Client: The target is a bacterial translation elongation factor-like protein: MGWLSRFFRGKRGGEPSLGQDLGRVDDYFSKVGVIALRLEKPLAVGDKIRVKGHTTDFTQPVKSIQIDHEAVDRGRRGAAVGIKVKKKCRRGDHLFKVPE

The starting design is a 75-residue minibinder: SSEEEEEGEFSEEEAKEMVELIKKRAPKMPEKERKKLEKALEELGGNPKKLVNFFMINFLGDFLTVLFEFRRRRS

How does it sit?

Consultant: Every structure and outcome here is computed, with no experiment to confirm it. The binder lays helices 3 and 4 across the target's strands and neighbouring loops. Binder F10, M56, F63 and L67 gather around target F29, while binder F68 covers target A36, A80 and V81. Among the polar contacts, binder R71 forms a salt bridge with target D27, and binder T65 hydrogen-bonds to target D68.

Client: With that design as the incumbent, what does the binder substitution M56Y do?

Consultant: M56, in helix 3, rests against target F29, K31 and V32. The mutant ranks worse. It has no reliable pose, so I can only infer that a rigid ring fits less easily than flexible methionine.

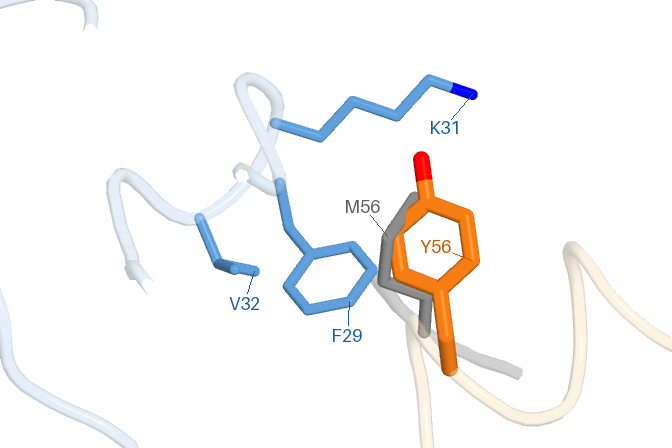
M56Y beside target F29, K31 and V32, with the old side chain gray, the new one orange and target residues blue. Throughout, dashed lines are the polar contacts of just the one model drawn; the description keeps to bonds found in a majority of the models.

Client: And M56W?

Consultant: Tryptophan replaces the same methionine against target F29, K31 and V32, and predicted binding is weaker. The binder's placement is uncertain, but the bulky indole may crowd this spot.

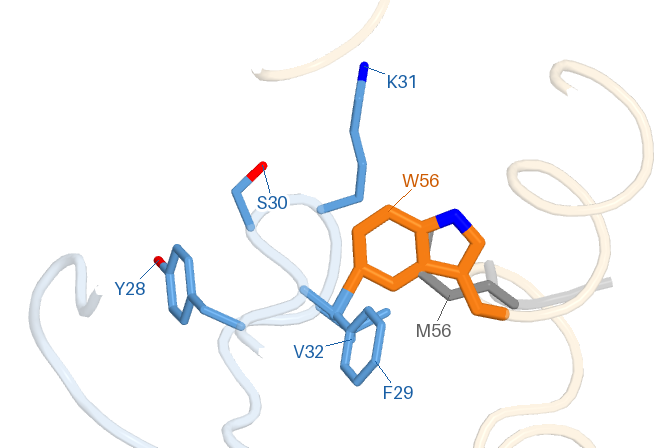
M56W with target Y28, F29, S30, K31 and V32.

Client: What about F63Q, in helix 4?

Consultant: F63 touches target F29, one aromatic ring against another. This mutant scores far below the incumbent. No dependable pose emerges, though a polar amide is plausibly a poor partner for that hydrophobic ring.

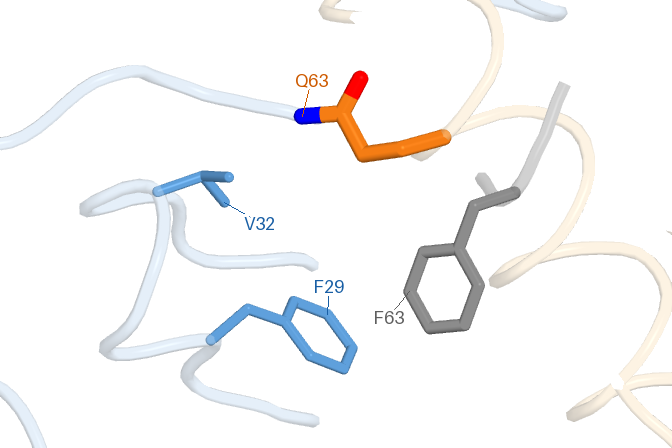
F63Q near target F29 and V32.

Client: How does F63V fare?

Consultant: It also removes the ring that meets target F29, and predicted affinity is lower. Its contacts cannot be assigned with confidence. Valine is hydrophobic, but may be too short to reach.

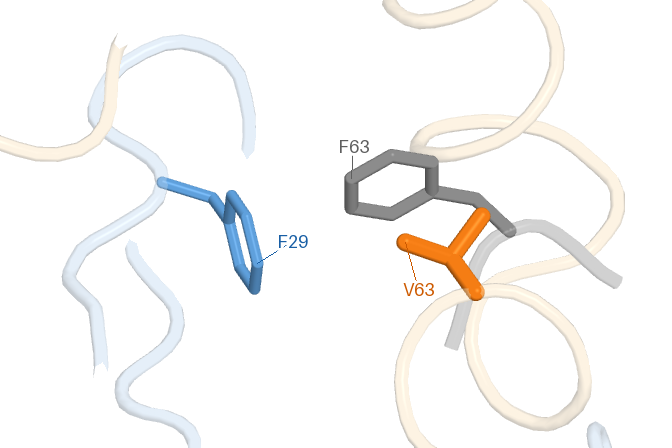
F63V beside target F29.

Client: What happens with F68L and R71N together?

Consultant: In helix 4, F68 covers target A36, A80 and V81, while R71 pairs with target D27 and lies near the like charge of target R91. The calculation disfavors the pair and gives no trustworthy pose. Reduced packing or a lost salt bridge could be responsible, and this mutant cannot separate them.

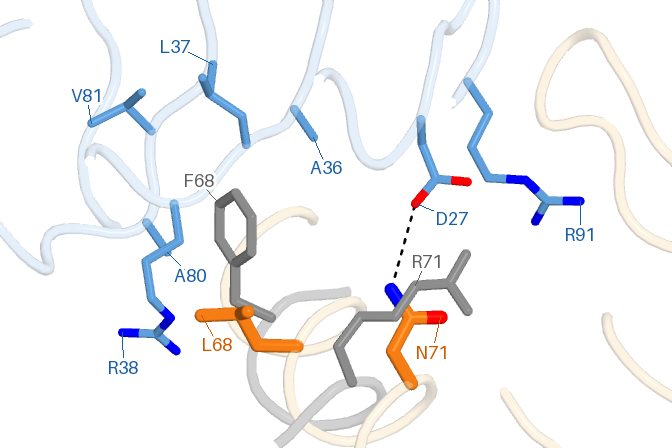
F68L and R71N with target D27, A36, A80, V81 and R91.

Client: And T65R?

Consultant: T65, in helix 4, touches target D68 and hydrogen-bonds to it. Predicted binding is about the same, so the incumbent stays. Arginine keeps the contact and forms a salt bridge with that aspartate, apparently trading one polar interaction for another of similar worth.

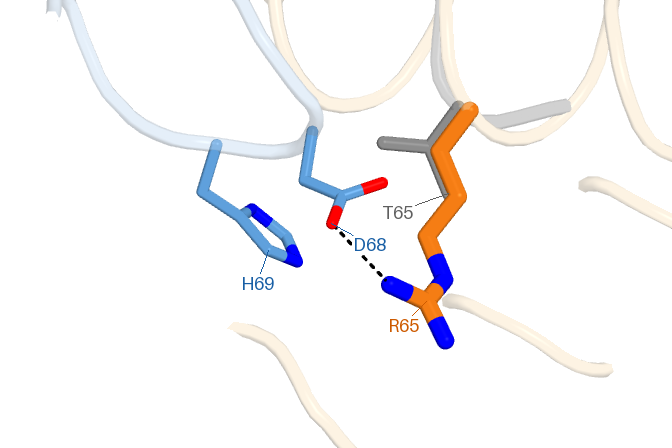
T65R near target D68 and H69.

Client: What does L67Y do?

Consultant: L67, also in helix 4, lies against target D27 and F29. Predicted binding is far stronger, and this mutant becomes the incumbent. Tyrosine retains both contacts, reaches target A36 and hydrogen-bonds to target D27. It probably suits a boundary between hydrophobic and acidic surface, offering a ring to one and a hydroxyl to the other.

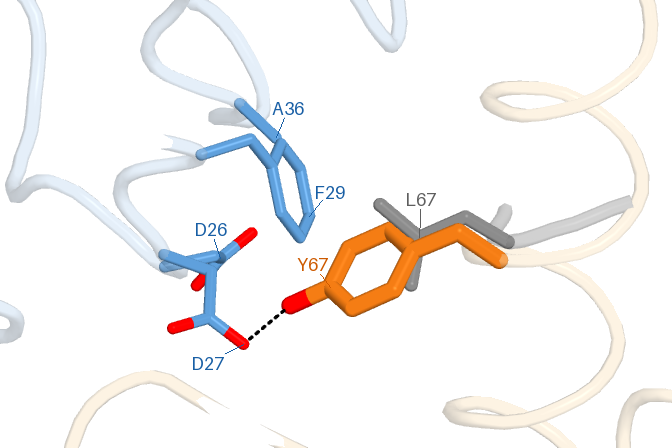
L67Y among target D26, D27, F29 and A36.

Client: On that background, what about E5L?

Consultant: E5 sits in a loop near the binder's N terminus, with no consistent target contact. The mutant ranks better and is carried forward. Leucine finds no steady partner either, while the incumbent's salt bridge from binder E7 to target R90 disappears, as does the contact of binder L60 with target V34. These contacts do not explain the gain.

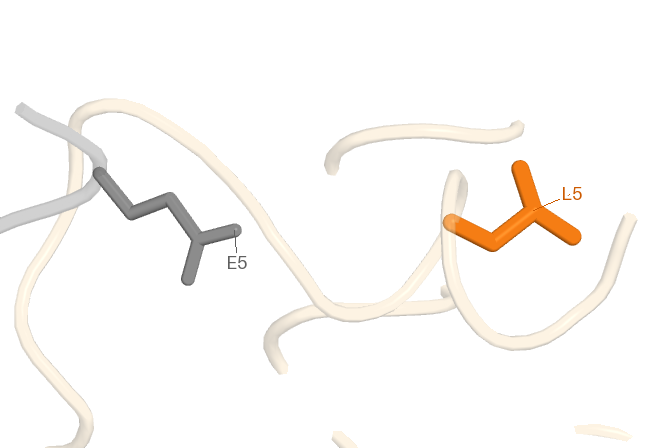
E5L, with the old binder laid onto the new pose and no target residue close enough to draw.

Client: And K24G?

Consultant: K24, in helix 1, has no regular partner on the target. The ranking is essentially unchanged, and lysine stays. Glycine makes no lasting contact either, although binder L60 regains target V34. The interface seems to depend little on this side chain.

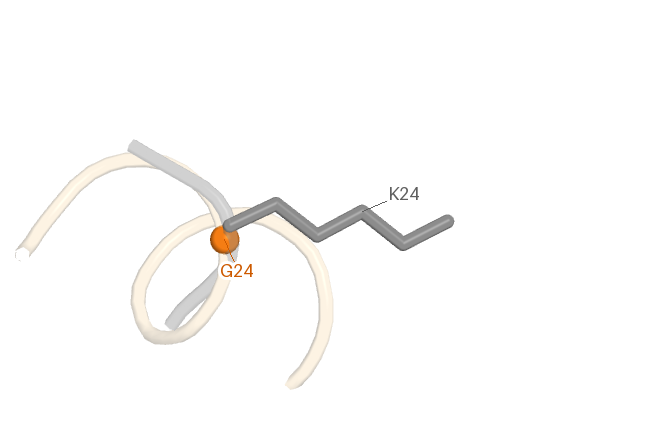
K24G, with no target residue near enough to be shown.

Client: How about F10L with N53S?

Consultant: Loop residue F10 leans on target F29, and N53 in helix 3 meets target K31. Predicted affinity is far lower. Serine still touches that lysine, but leucine has no stable contact. Lost packing around target F29 is the likelier cause, though neither substitution is tested alone.

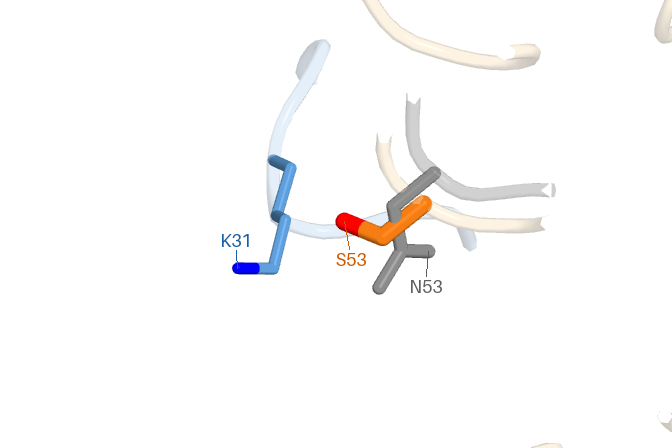
N53S beside target K31.

Client: What does F68H give?

Consultant: In the incumbent, F68 spans target A36, L37, A80 and V81. The mutant scores below it. Histidine packs only against target A80 and hydrogen-bonds to the backbone of target V81; elsewhere, binder L60 and L64 pick up target V34 and G82, respectively. Those additions apparently cannot replace phenylalanine's broad hydrophobic coverage.

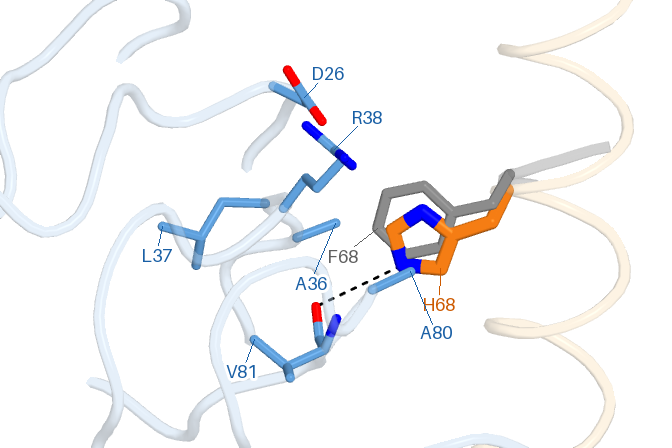
F68H with target A36, L37, A80 and V81.

Client: And R25E together with E38L?

Consultant: R25, in helix 1, now forms a salt bridge with target D68, while E38 in helix 2 has no persistent contact. Predicted affinity holds about level, and neither substitution is kept. Binder E25 touches and hydrogen-bonds to target H69, and L38 remains unengaged. Binder T65 exchanges its hydrogen bond to target D68 for contact with that histidine, and binder L60 meets target V34. The gains and losses may simply cancel.

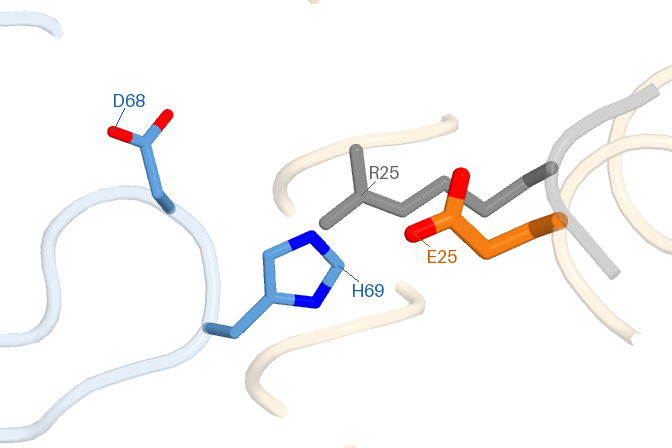
R25E near target D68 and H69.

Client: What about F63Y?

Consultant: This adds a hydroxyl to the ring facing target F29. Predicted binding is weaker. Tyrosine still meets F29, but binder F10 loses its hold there, even as binder L64 gains that contact and binder M56 gains target K31. The hydroxyl may disturb a closely fitted cluster. Taken with glutamine and valine, it suggests that both the shape and the nonpolar character of phenylalanine matter.

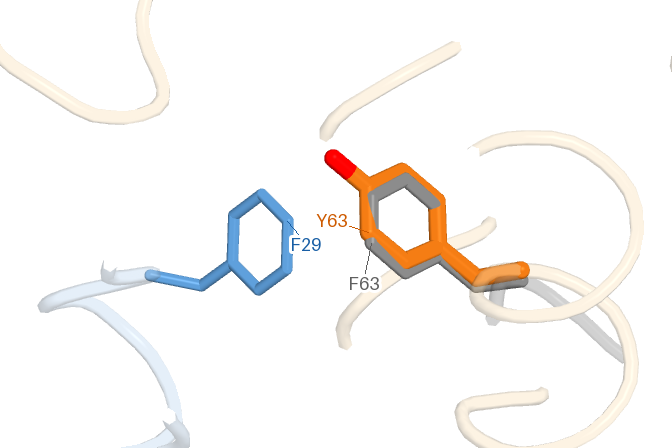
F63Y beside target F29.

Client: How does Y67E come out?

Consultant: Y67 lies against target D26, D27, F29 and A36, with a hydrogen bond to D27. The calculation strongly disfavors the mutant. Glutamate keeps contact with target F29 but brings a negative charge close to target D27, so repulsion probably compounds the loss of the ring.

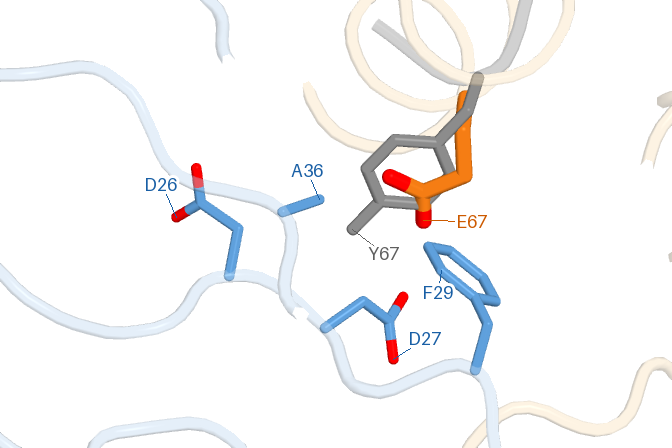
Y67E among target D26, D27, F29 and A36.

Client: And N47D with D62Y?

Consultant: Loop residue N47 has no settled target contact, and D62 in helix 4 only grazes target H69. The mutant scores above the incumbent and replaces it. Binder Y62 now rests against that histidine, while D47 remains without a partner. Binder E7 recovers its salt bridge to target R90 and binder Y67 hydrogen-bonds to target D26, while binder R25 and T65 lose their polar links to target D68. The new ring contact is a plausible contributor, but the credit belongs to the pair.

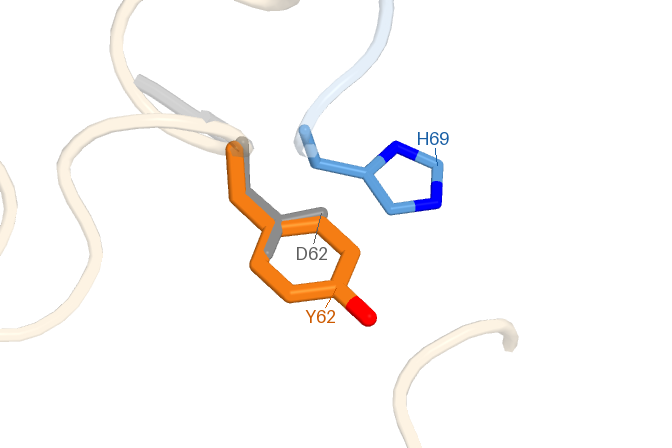
D62Y beside target H69.

Client: What does E7D do?

Consultant: From its loop, E7 touches target Y28, R90 and R91, forming a salt bridge with R90 and a hydrogen bond to the backbone of R91. The mutant ranks about the same, so glutamate stays. Aspartate keeps the backbone bond and moves the salt bridge to target R91, but sits near the negative charge of target D27. Binder Y67 and R71 lose their links to target D26. With neighbouring arginines available, either acid seems able to find a partner.

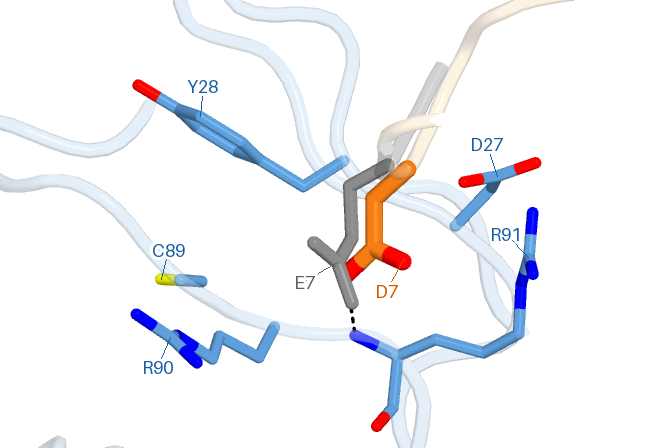
E7D with target D27, Y28, R90 and R91.

Client: What about M56F?

Consultant: M56 currently nestles against target F29 and V32. Predicted affinity is much lower, and the binder has no convincing placement. Phenylalanine is wholly nonpolar, so the difficulty shared by the aromatic substitutions here is more likely bulk or rigidity than polarity.

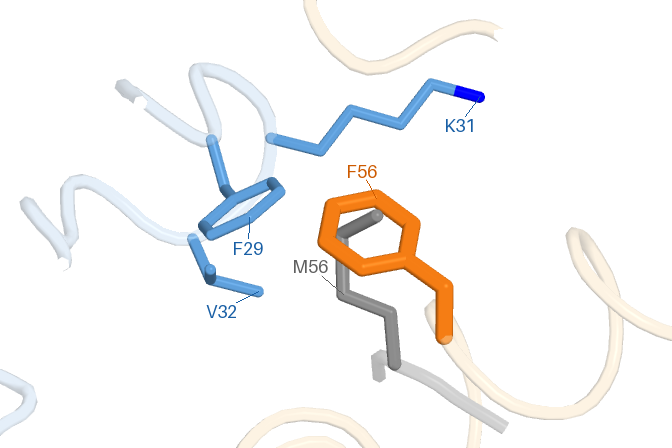
M56F near target F29, K31 and V32.

Client: And F68M?

Consultant: F68 covers target A36, L37 and A80 in this incumbent. The mutant ranks far worse. Methionine reaches only A80. Binder E7 loses target Y28 and binder I57 loses target K31, while binder L64 gains target F29 and the hydrogen bond from binder Y67 shifts from target D26 to D27. Hydrophobicity alone seems insufficient, and a broad, flat ring may also help seat the binder.

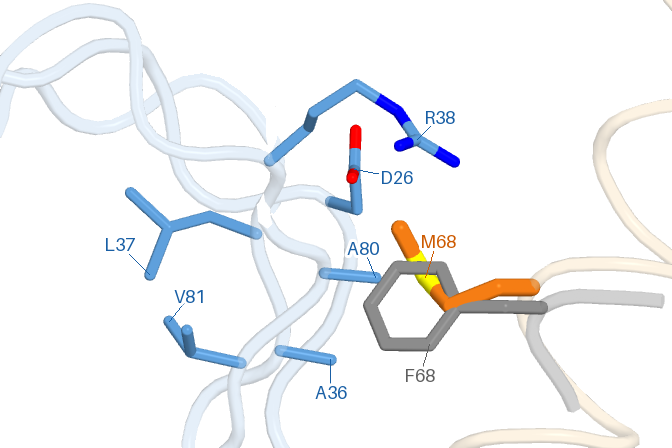
F68M with target A36, L37, A80 and V81.

Client: How does Y67Q fare?

Consultant: Y67 hydrogen-bonds to target D26 and lies against it and target D27, F29 and A36. Predicted binding is much weaker. Glutamine hydrogen-bonds to target D27 and touches target F29, but gives up the remaining packing. Binder R71 and L64 gain contacts, while binder E7, G8 and I57 lose some. Since a neutral side chain also fares poorly, charge is unlikely to be the whole explanation for glutamate. Tyrosine's advantage probably lies in combining a ring with a hydrogen-bond donor.

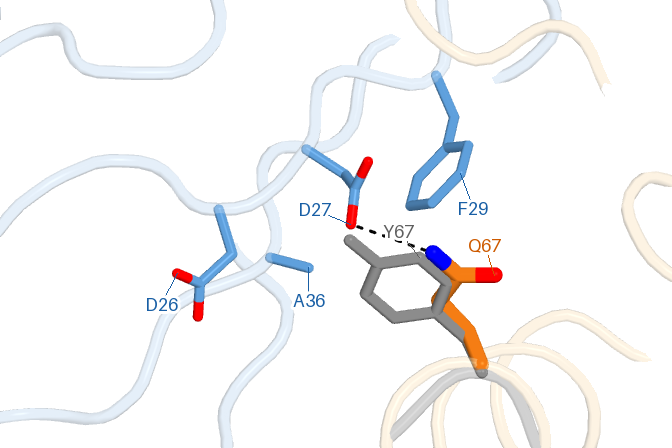
Y67Q among target D26, D27, F29 and A36.

Client: Which design ranks best overall?

Consultant: The one carrying E5L, N47D, D62Y and L67Y: SSEELEEGEFSEEEAKEMVELIKKRAPKMPEKERKKLEKALEELGGDPKKLVNFFMINFLGYFLTVYFEFRRRRS

It scores far above the start, and its interface is confidently predicted. Helices 3 and 4 supply most of the packing, and binder R71 pairs with target D26. The N-terminal loop adds backbone hydrogen bonds, from binder L5 and E6 to target R91 and from binder G8 to target D27 and Y28.

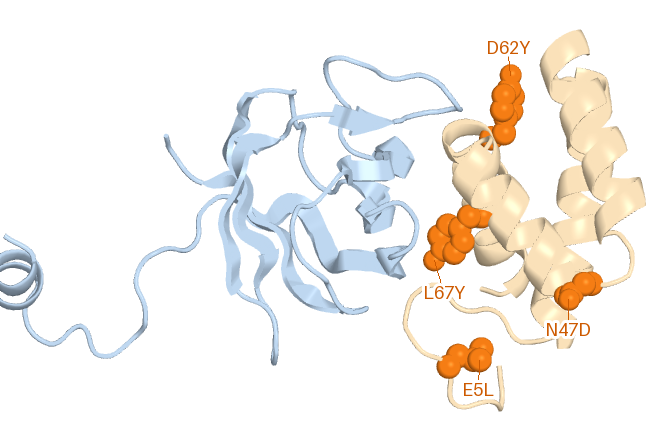
The whole final complex, with the target pale blue, the binder pale orange and the side chains that differ from the start as orange spheres.

Client: So what does this target want from a binder?

Consultant: The predictions favor closely fitted hydrophobic packing around target F29, with flexible methionine at binder position 56, phenylalanine at 63 and probably phenylalanine at 10. They favor another phenylalanine at binder position 68, spread over target A36, L37 and A80. The clearest gain comes from tyrosine at binder position 67, whose ring covers hydrophobic surface while its hydroxyl reaches target D26 or D27.

The margins look more tolerant. Either acid serves at binder position 7, beside target R90 and R91, and exchanging polar contacts around target D68 changes little. Binder Y62, against target H69, is favored in combination with D47, and binder L5 is favored for no evident structural reason.

The calculations argue against aromatic rings at binder position 56, smaller or more polar side chains at 63, and giving up the ring at 67, especially for an acid beside the target's aspartates. At binder position 68, neither a new hydrogen bond nor a flexible hydrophobic chain is predicted to make up for losing phenylalanine.